Our target was Nit79A3_2371, a small UPF0125 family protein from an unclassified Nitrosomonas. The site combined a stretch of beta strand with an exposed backbone edge, a neighbouring helical patch rich in arginine, and the target's N-terminus. The binder was a nanobody. Every structure and binding outcome here came from computation, and none was measured.

The target sequence: MTVFFQVEIVYALPHIQILEKLDVSAGCTVEQAIRRSGILDRFPEIDLIKNQLGIFGKFAQPGTHLQPNDRIEIYRPLIIDPKETRRIRAKKSLHLESRR

The starting nanobody: EVQLVESGGGVVQPGGSLRLSCAASGFYLSTKAMYWYRQAAGIERELIASIGAWGSPEYADSVKGRFTISRDNSENTMYLQMNSLRAEDTGLYYCVKKGFYPSEEGYYPDVWGQGTLVTVSS

Structure prediction before any mutation:
């Protein structure tokens, strides 16, 4: 039984905010909605490992299941933790080398 | 300017088939989730099929197994193949691009085509 409902996806840039509406089905996760919307193709700098995600201002995991009228938030990468930034960057470099 | 133009509607007998087209201009279909809605007289618009930029197409239970949504990115055109048509499929069919806020330009509302009429009658 397929039940559709609307969610929104927000991507905040330094001086702009992109908001996209999307209809999804029950069982859809945060990651699935982001991919279905096409926002990753339009903003290739978004990296679901690097960018933190949220729903209504609370941090969320990519596997979090959506509810009707949820607002998915894609945050800019946090850079106030240099150790975490270095770890993410090192992991990303290794991934690119091993996969190419 | 974003535009959506539906075509392919017509009169068909029960059990018949039709293929609807939605030609898009002003954006690339491959970068957006896209939708088919329908509206019978006196009833609210019903979302019947969706195709994401990624992931499998999804269908309302009322059409699942009979309708197939697809996209030809080289033609920037979305399709709805409708098989095993029934009288309750009669209605005006729309393709839809959902609204968004492109930063400093303000809100861009949902874009609907003009609709294409499908009539299923004996």

Numbering ran sequentially along each chain, with no antibody scheme. In the starting model, the binder's CDR3 lay along target L19 to D23, CDR2 sat against target R36, and CDR1 reached target R42.

We began with Y28T/A53T. Binder Y28, in CDR1, had no lasting contact, while A53, in CDR2, shared a backbone hydrogen bond with target R36. The mutant was predicted to bind more avidly than the start, and became the current lead. T53 kept that bond, added hydrogen bonds to the backbone of target R35 and G38, and rested against G38. Next door, binder W54 traded a bond to target D41 for packing against Q32 and R36. T28 stayed out of contact, so threonine's small polar side chain at 53 was the likelier contributor, though the edits were never separated.

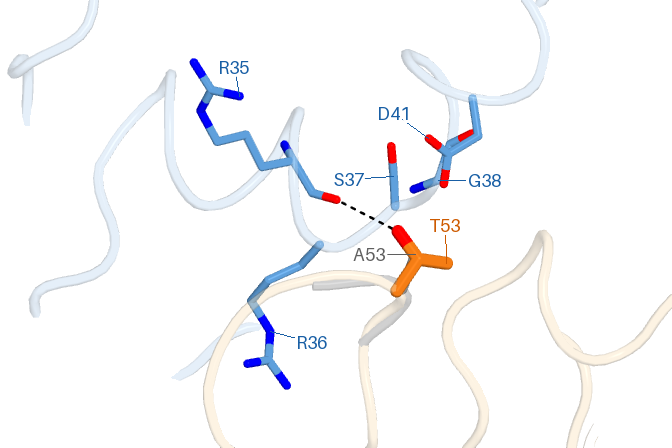
Binder edit A53T, with the old side chain in gray, the new one in orange, and target R35, R36 and G38 among the residues in blue. Only one of the repeated predictions is pictured each time, with dashes for its possible hydrogen bonds; a bond that most other predictions lack is treated as absent in the text.

Round two brought T31E/W54T. Binder T31 leaned on target R42 and bonded to it through the backbone, while W54 covered target Q32, R35 and R36. This binder was predicted to underperform the current lead by a wide margin. E31 lost R42, T54 only grazed R35, and binder T53 lost its bond to target G38. Two neighbouring footholds had apparently weakened together. Notice that placing a glutamate near an arginine did not guarantee a salt bridge.

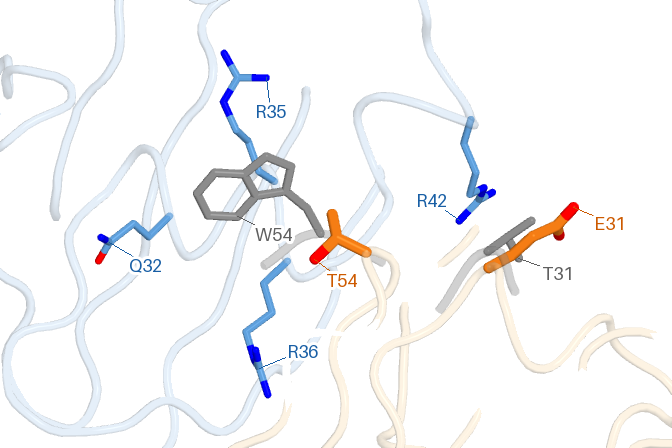
Binder edits T31E/W54T with target Q32, R35, R36 and R42.

Next came Y35N/S50W. Binder Y35, in CDR1, lay against target D23 and hydrogen-bonded to its backbone, and S50, in CDR2, bonded to target R36. With these edits, the predicted hold loosened sharply relative to the current lead. No reliable pose emerged, so we could only infer that asparagine was too short to replace the tyrosine, that tryptophan crowded R36, or both.

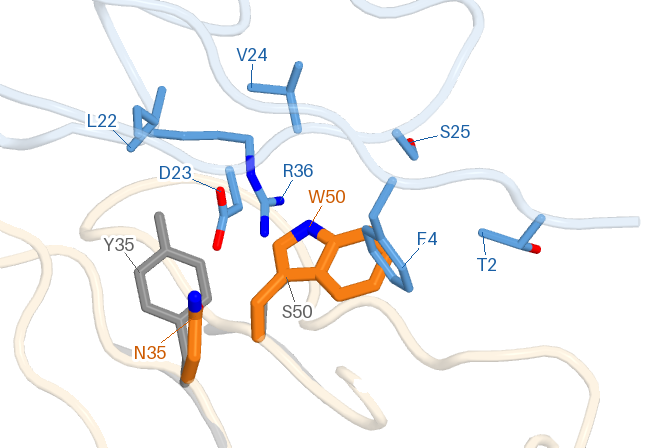
Binder edits Y35N/S50W, laid onto the earlier pose near target D23 and R36.

Round four stayed in CDR2 with G52W/T53D. Binder G52 brushed target R36, and T53 bonded to the target backbone at R35, R36 and G38. The mutant was expected to bind far less avidly than the current lead, and its placement was uncertain. Plausibly, tryptophan did not fit where glycine had been, and aspartate, unable to donate a hydrogen bond as threonine does, was a poor partner for backbone carbonyls.

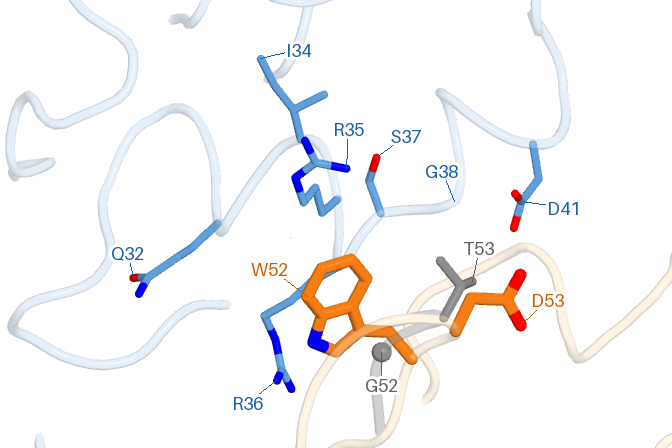
Binder edits G52W/T53D, superimposed on the earlier pose beside target R35, R36 and G38.

In round five, I51Y/G52E changed two CDR2 residues that only skimmed target R36. In the prediction, this binder fell far short of the current lead, again without a dependable pose. Both replacements of G52 had now accompanied large losses, suggesting that the loop needed glycine's size or flexibility, although each came with a second edit.

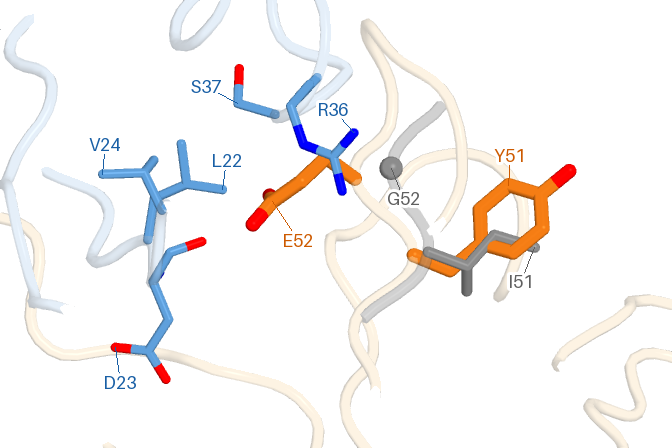
Binder edits I51Y/G52E, placed on the earlier pose with target D23, R36 and S37.

Round six paired W54Q/D110E. Binder W54 lay across target Q32, R35 and R36, and D110, in CDR3, formed a salt bridge with target K21. The modelled hold was essentially unchanged, and the current lead stayed. Q54 packed against R35 and made a backbone bond with it, while E110 lost the salt bridge. Glutamine may have been long enough to replace some of the ring's packing, and the bridge seemed dispensable in this pairing.

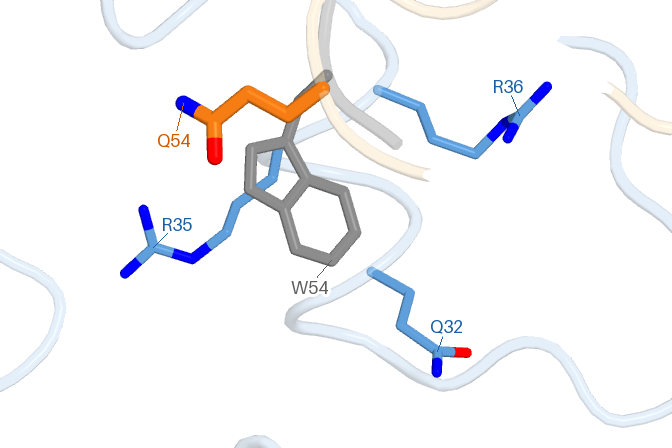
Binder edit W54Q against target Q32, R35 and R36.

Then came F100V, at a CDR3 phenylalanine that rested on target E20. The mutant was predicted to bind about as well as the current lead, and was not carried forward. V100 made only glancing contact with target I18, L19 and E20, so the ring's packing apparently contributed little in this design.

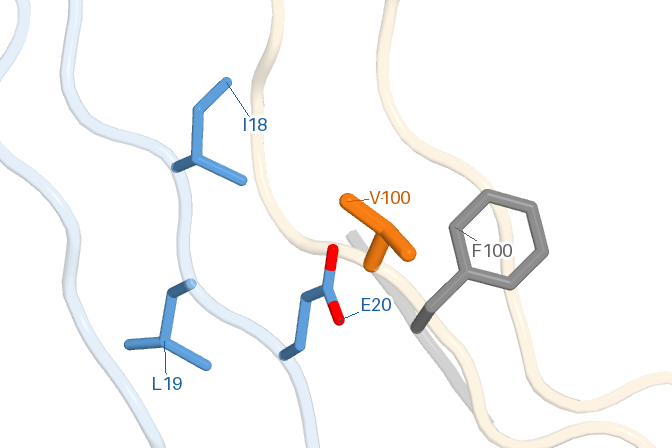
Binder edit F100V beside target I18, L19 and E20.

Round eight tried T31N, where the binder's threonine packed against target R42 and bonded to it through the backbone. This binder was computed to outperform the current lead, and replaced it. N31 kept both contacts. Binder F100 gained packing against target I18 and R42, while binder K32 slipped off R42 and S103 lost its bonds to target Q17. The contacts at 31 did not explain the gain, which may have come from a small resettling of the loops.

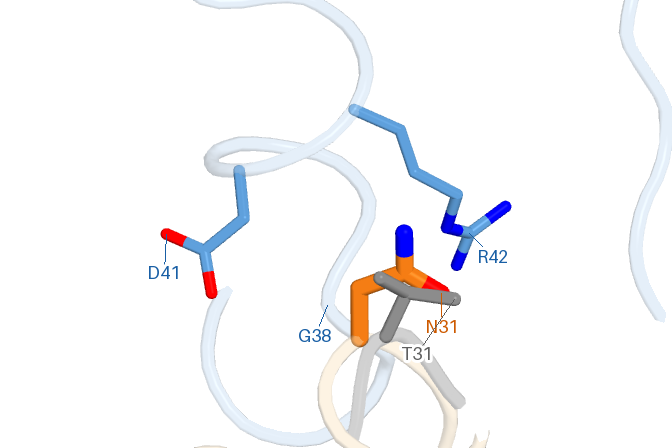
Binder edit T31N near target G38, D41 and R42.

Round nine combined Y59M/F100L. Binder Y59, in CDR2, lightly touched target T2 and F4, and F100 now lay against target I18, E20 and R42. The predicted hold became much looser than the current lead's. M59 kept the same light contacts, while L100 packed against E20 alone. Lost packing may have mattered, but valine had been tolerated at 100 earlier. Either the ring counted for more alongside N31, or leucine fitted badly, or Y59M carried a cost the contacts did not show.

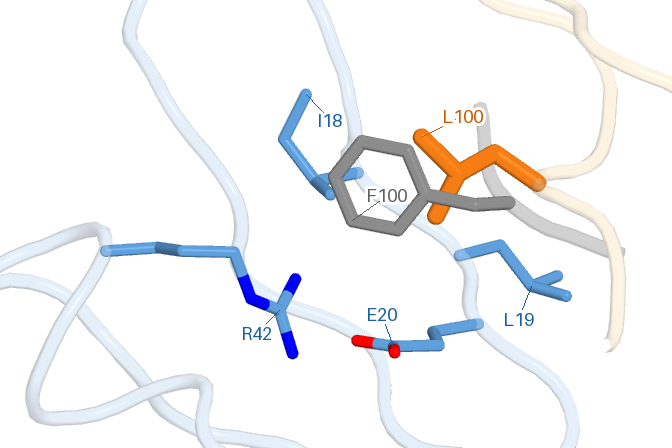
Binder edit F100L with target I18, E20 and R42.

In round ten we had Y35F/I51Q. Binder Y35 packed against target D23 and bonded to its backbone, while I51 hardly reached target R36. The mutant was expected to bind far less avidly than the current lead, and gave no trustworthy pose. Phenylalanine lacks only tyrosine's hydroxyl, which pointed to that hydrogen bond. But position 51 usually faces a nanobody's core, so a polar glutamine there could also have unsettled CDR2.

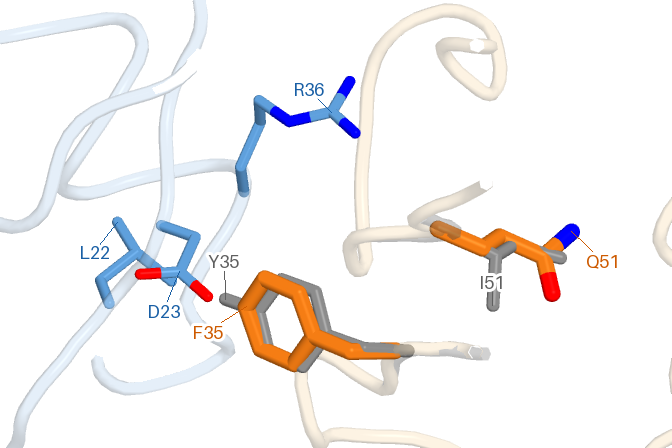
Binder edits Y35F/I51Q, overlaid on the earlier pose with target L22, D23 and R36.

Round eleven brought K32H/P102I. Binder K32, in CDR1, held its positive charge close to target R42, and P102, in CDR3, sat on target I16 and I18. This binder was predicted to outperform the current lead, and both edits were carried forward. H32 packed against R42, and I102 covered the same two isoleucines. Binder S103 regained its bonds to the backbone of target Q17, although F100 drew away from target I18 and R42. A mostly neutral histidine probably eased the repulsion, and isoleucine probably suited strand pairing better than proline, but neither edit was tested alone.

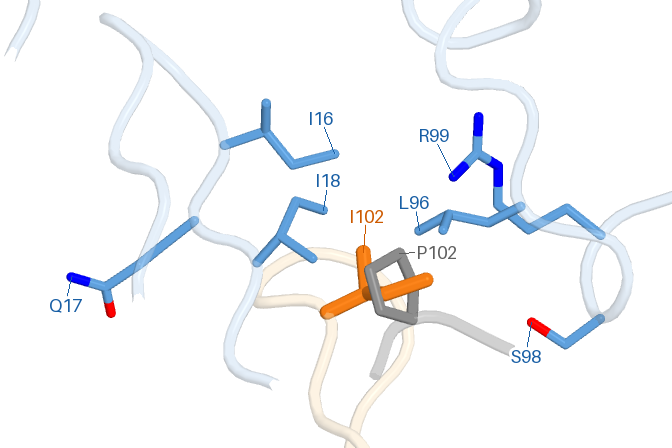
Binder edit P102I by target I16, Q17 and I18, with the old binder laid onto the new pose.

Round twelve tested Y35N/S103Q. Binder Y35 still engaged target D23, and S103 lay against target Q17, bonded to its backbone. The modelled hold loosened greatly compared with the current lead, leaving no credible pose. Every variant lacking Y35 had fared badly, making it the natural suspect, though glutamine at 103 could also have disturbed the strand pairing.

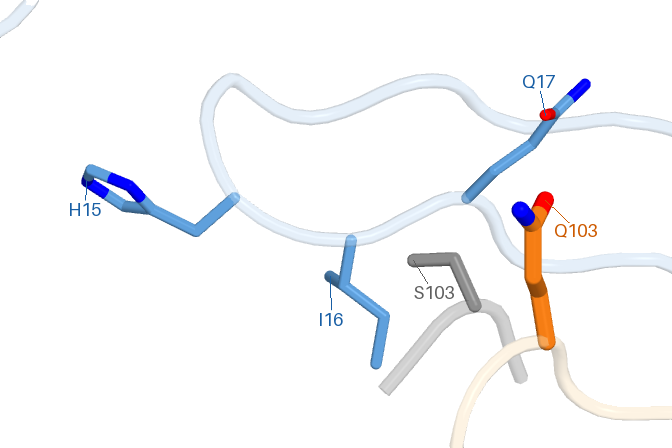
Binder edit S103Q near target H15, I16 and Q17.

Round thirteen altered two CDR3 charges with E105R/D110G. Binder E105 had no stable partner on the target, while D110 was paired with target K21. The mutant was predicted to bind far less avidly than the current lead. Neither new residue made a lasting contact. Since round six had lost the same salt bridge without a net penalty, that loss seemed an incomplete explanation. A more positive loop near K21, or a floppier one, might have accounted for the rest.

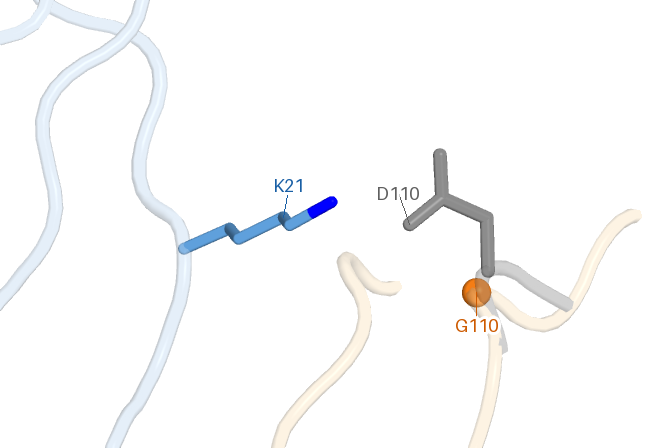
Binder edit D110G with target K21.

Next was N31R, at the binder asparagine that packed against target R42 and bonded to it through the backbone. This binder performed like the current lead in the prediction, so N31 stayed. R31 kept both contacts and added a hydrogen bond to the backbone of target D41. Perhaps that bond was offset by bringing two arginines together.

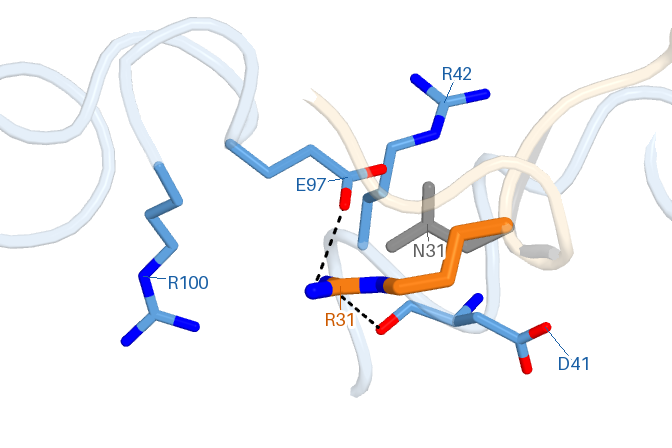
Binder edit N31R among target D41, R42, E97 and R100.

Round fifteen paired T28I/Y107R. Binder T28 made no persistent contact, and Y107, in CDR3, hydrogen-bonded to target K21. With these edits, the predicted hold was looser than the current lead's. I28 gained packing and a backbone bond with target E97, while R107 lost K21. Swapping the lysine's partner for another positive charge probably outweighed anything gained at the periphery.

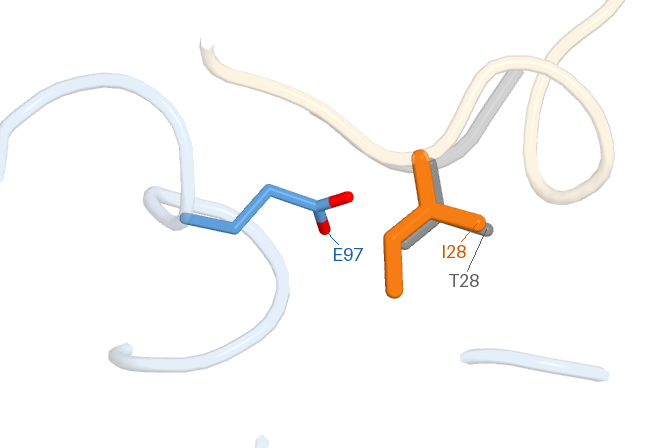
Binder edit T28I beside target E97.

Round sixteen returned to the binder asparagine resting on target R42, with N31Y. The mutant was expected to bind much as the current lead did, and was not adopted. Y31 preserved the R42 contacts and also lay against target D41, while binder Y59 lost its backbone bond to target T2. Position 31 seemed to have room for large side chains without rewarding them.

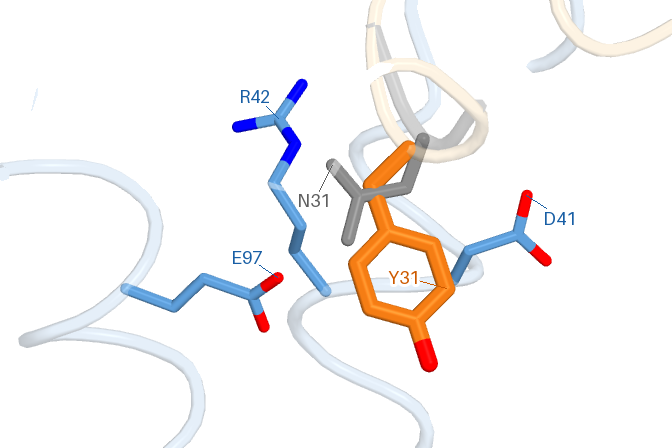
Binder edit N31Y with target D41, R42 and E97.

Round seventeen tried W54D, replacing the binder ring that spanned target Q32, R35 and R36. This binder was predicted to underperform the current lead. D54 scarcely met R36, and although binder T53 and S56 gained bonds to that arginine, binder N31 and H32 no longer packed against target R42. Taken with the glutamine and threonine variants, this suggested that position 54 needed enough reach to lie along the helix, and that a negative charge was no substitute.

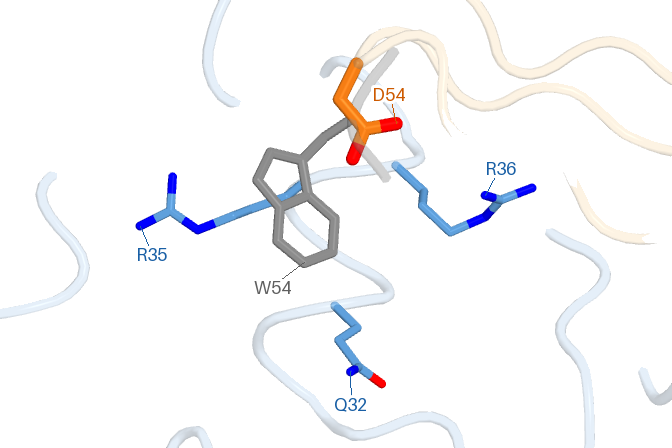
Binder edit W54D facing target Q32, R35 and R36.

The best design overall was therefore the one from round eleven, carrying Y28T/T31N/K32H/A53T/P102I. It was predicted to bind far better than the start, with a confidently modelled interface.

Its sequence: EVQLVESGGGVVQPGGSLRLSCAASGFTLSNHAMYWYRQAAGIERELIASIGTWGSPEYADSVKGRFTISRDNSENTMYLQMNSLRAEDTGLYYCVKKGFYISEEGYYPDVWGQGTLVTVSS

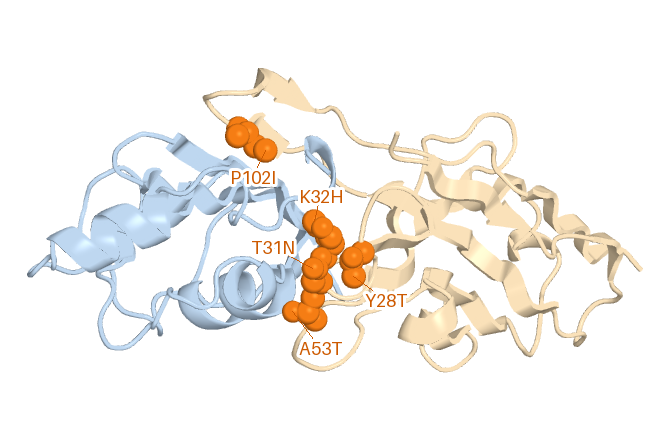
The whole final complex, with the target in pale blue, the binder in pale orange, and side chains that differ from the start as orange spheres.

So what did this target want from a binder? Along its strand, the predictions favored backbone pairing, with binder G99, Y101 and S103 meeting target K21, L19 and Q17, and a hydrophobic, strand-friendly I102 over target I16 and I18. Target D23 was held by binder Y35, Y37 and K98, and target K21 by binder Y107 and D110.

On the helical side, they favored a compact CDR2, with S50 and an acidic E58 meeting target R36, glycine at 52, threonine at 53 bonding to the target backbone, and tryptophan or perhaps glutamine at 54. Beside target R42, they favored histidine at binder position 32 and asparagine at 31, where arginine and tyrosine did about as well.

The predictions argued against replacing binder Y35, adding bulk at 50 to 52, putting acidic residues at 31, 53 or 54, and making CDR3 more positive near target K21. Most of those warnings came from paired edits, so they applied more firmly to the combinations than to any one residue.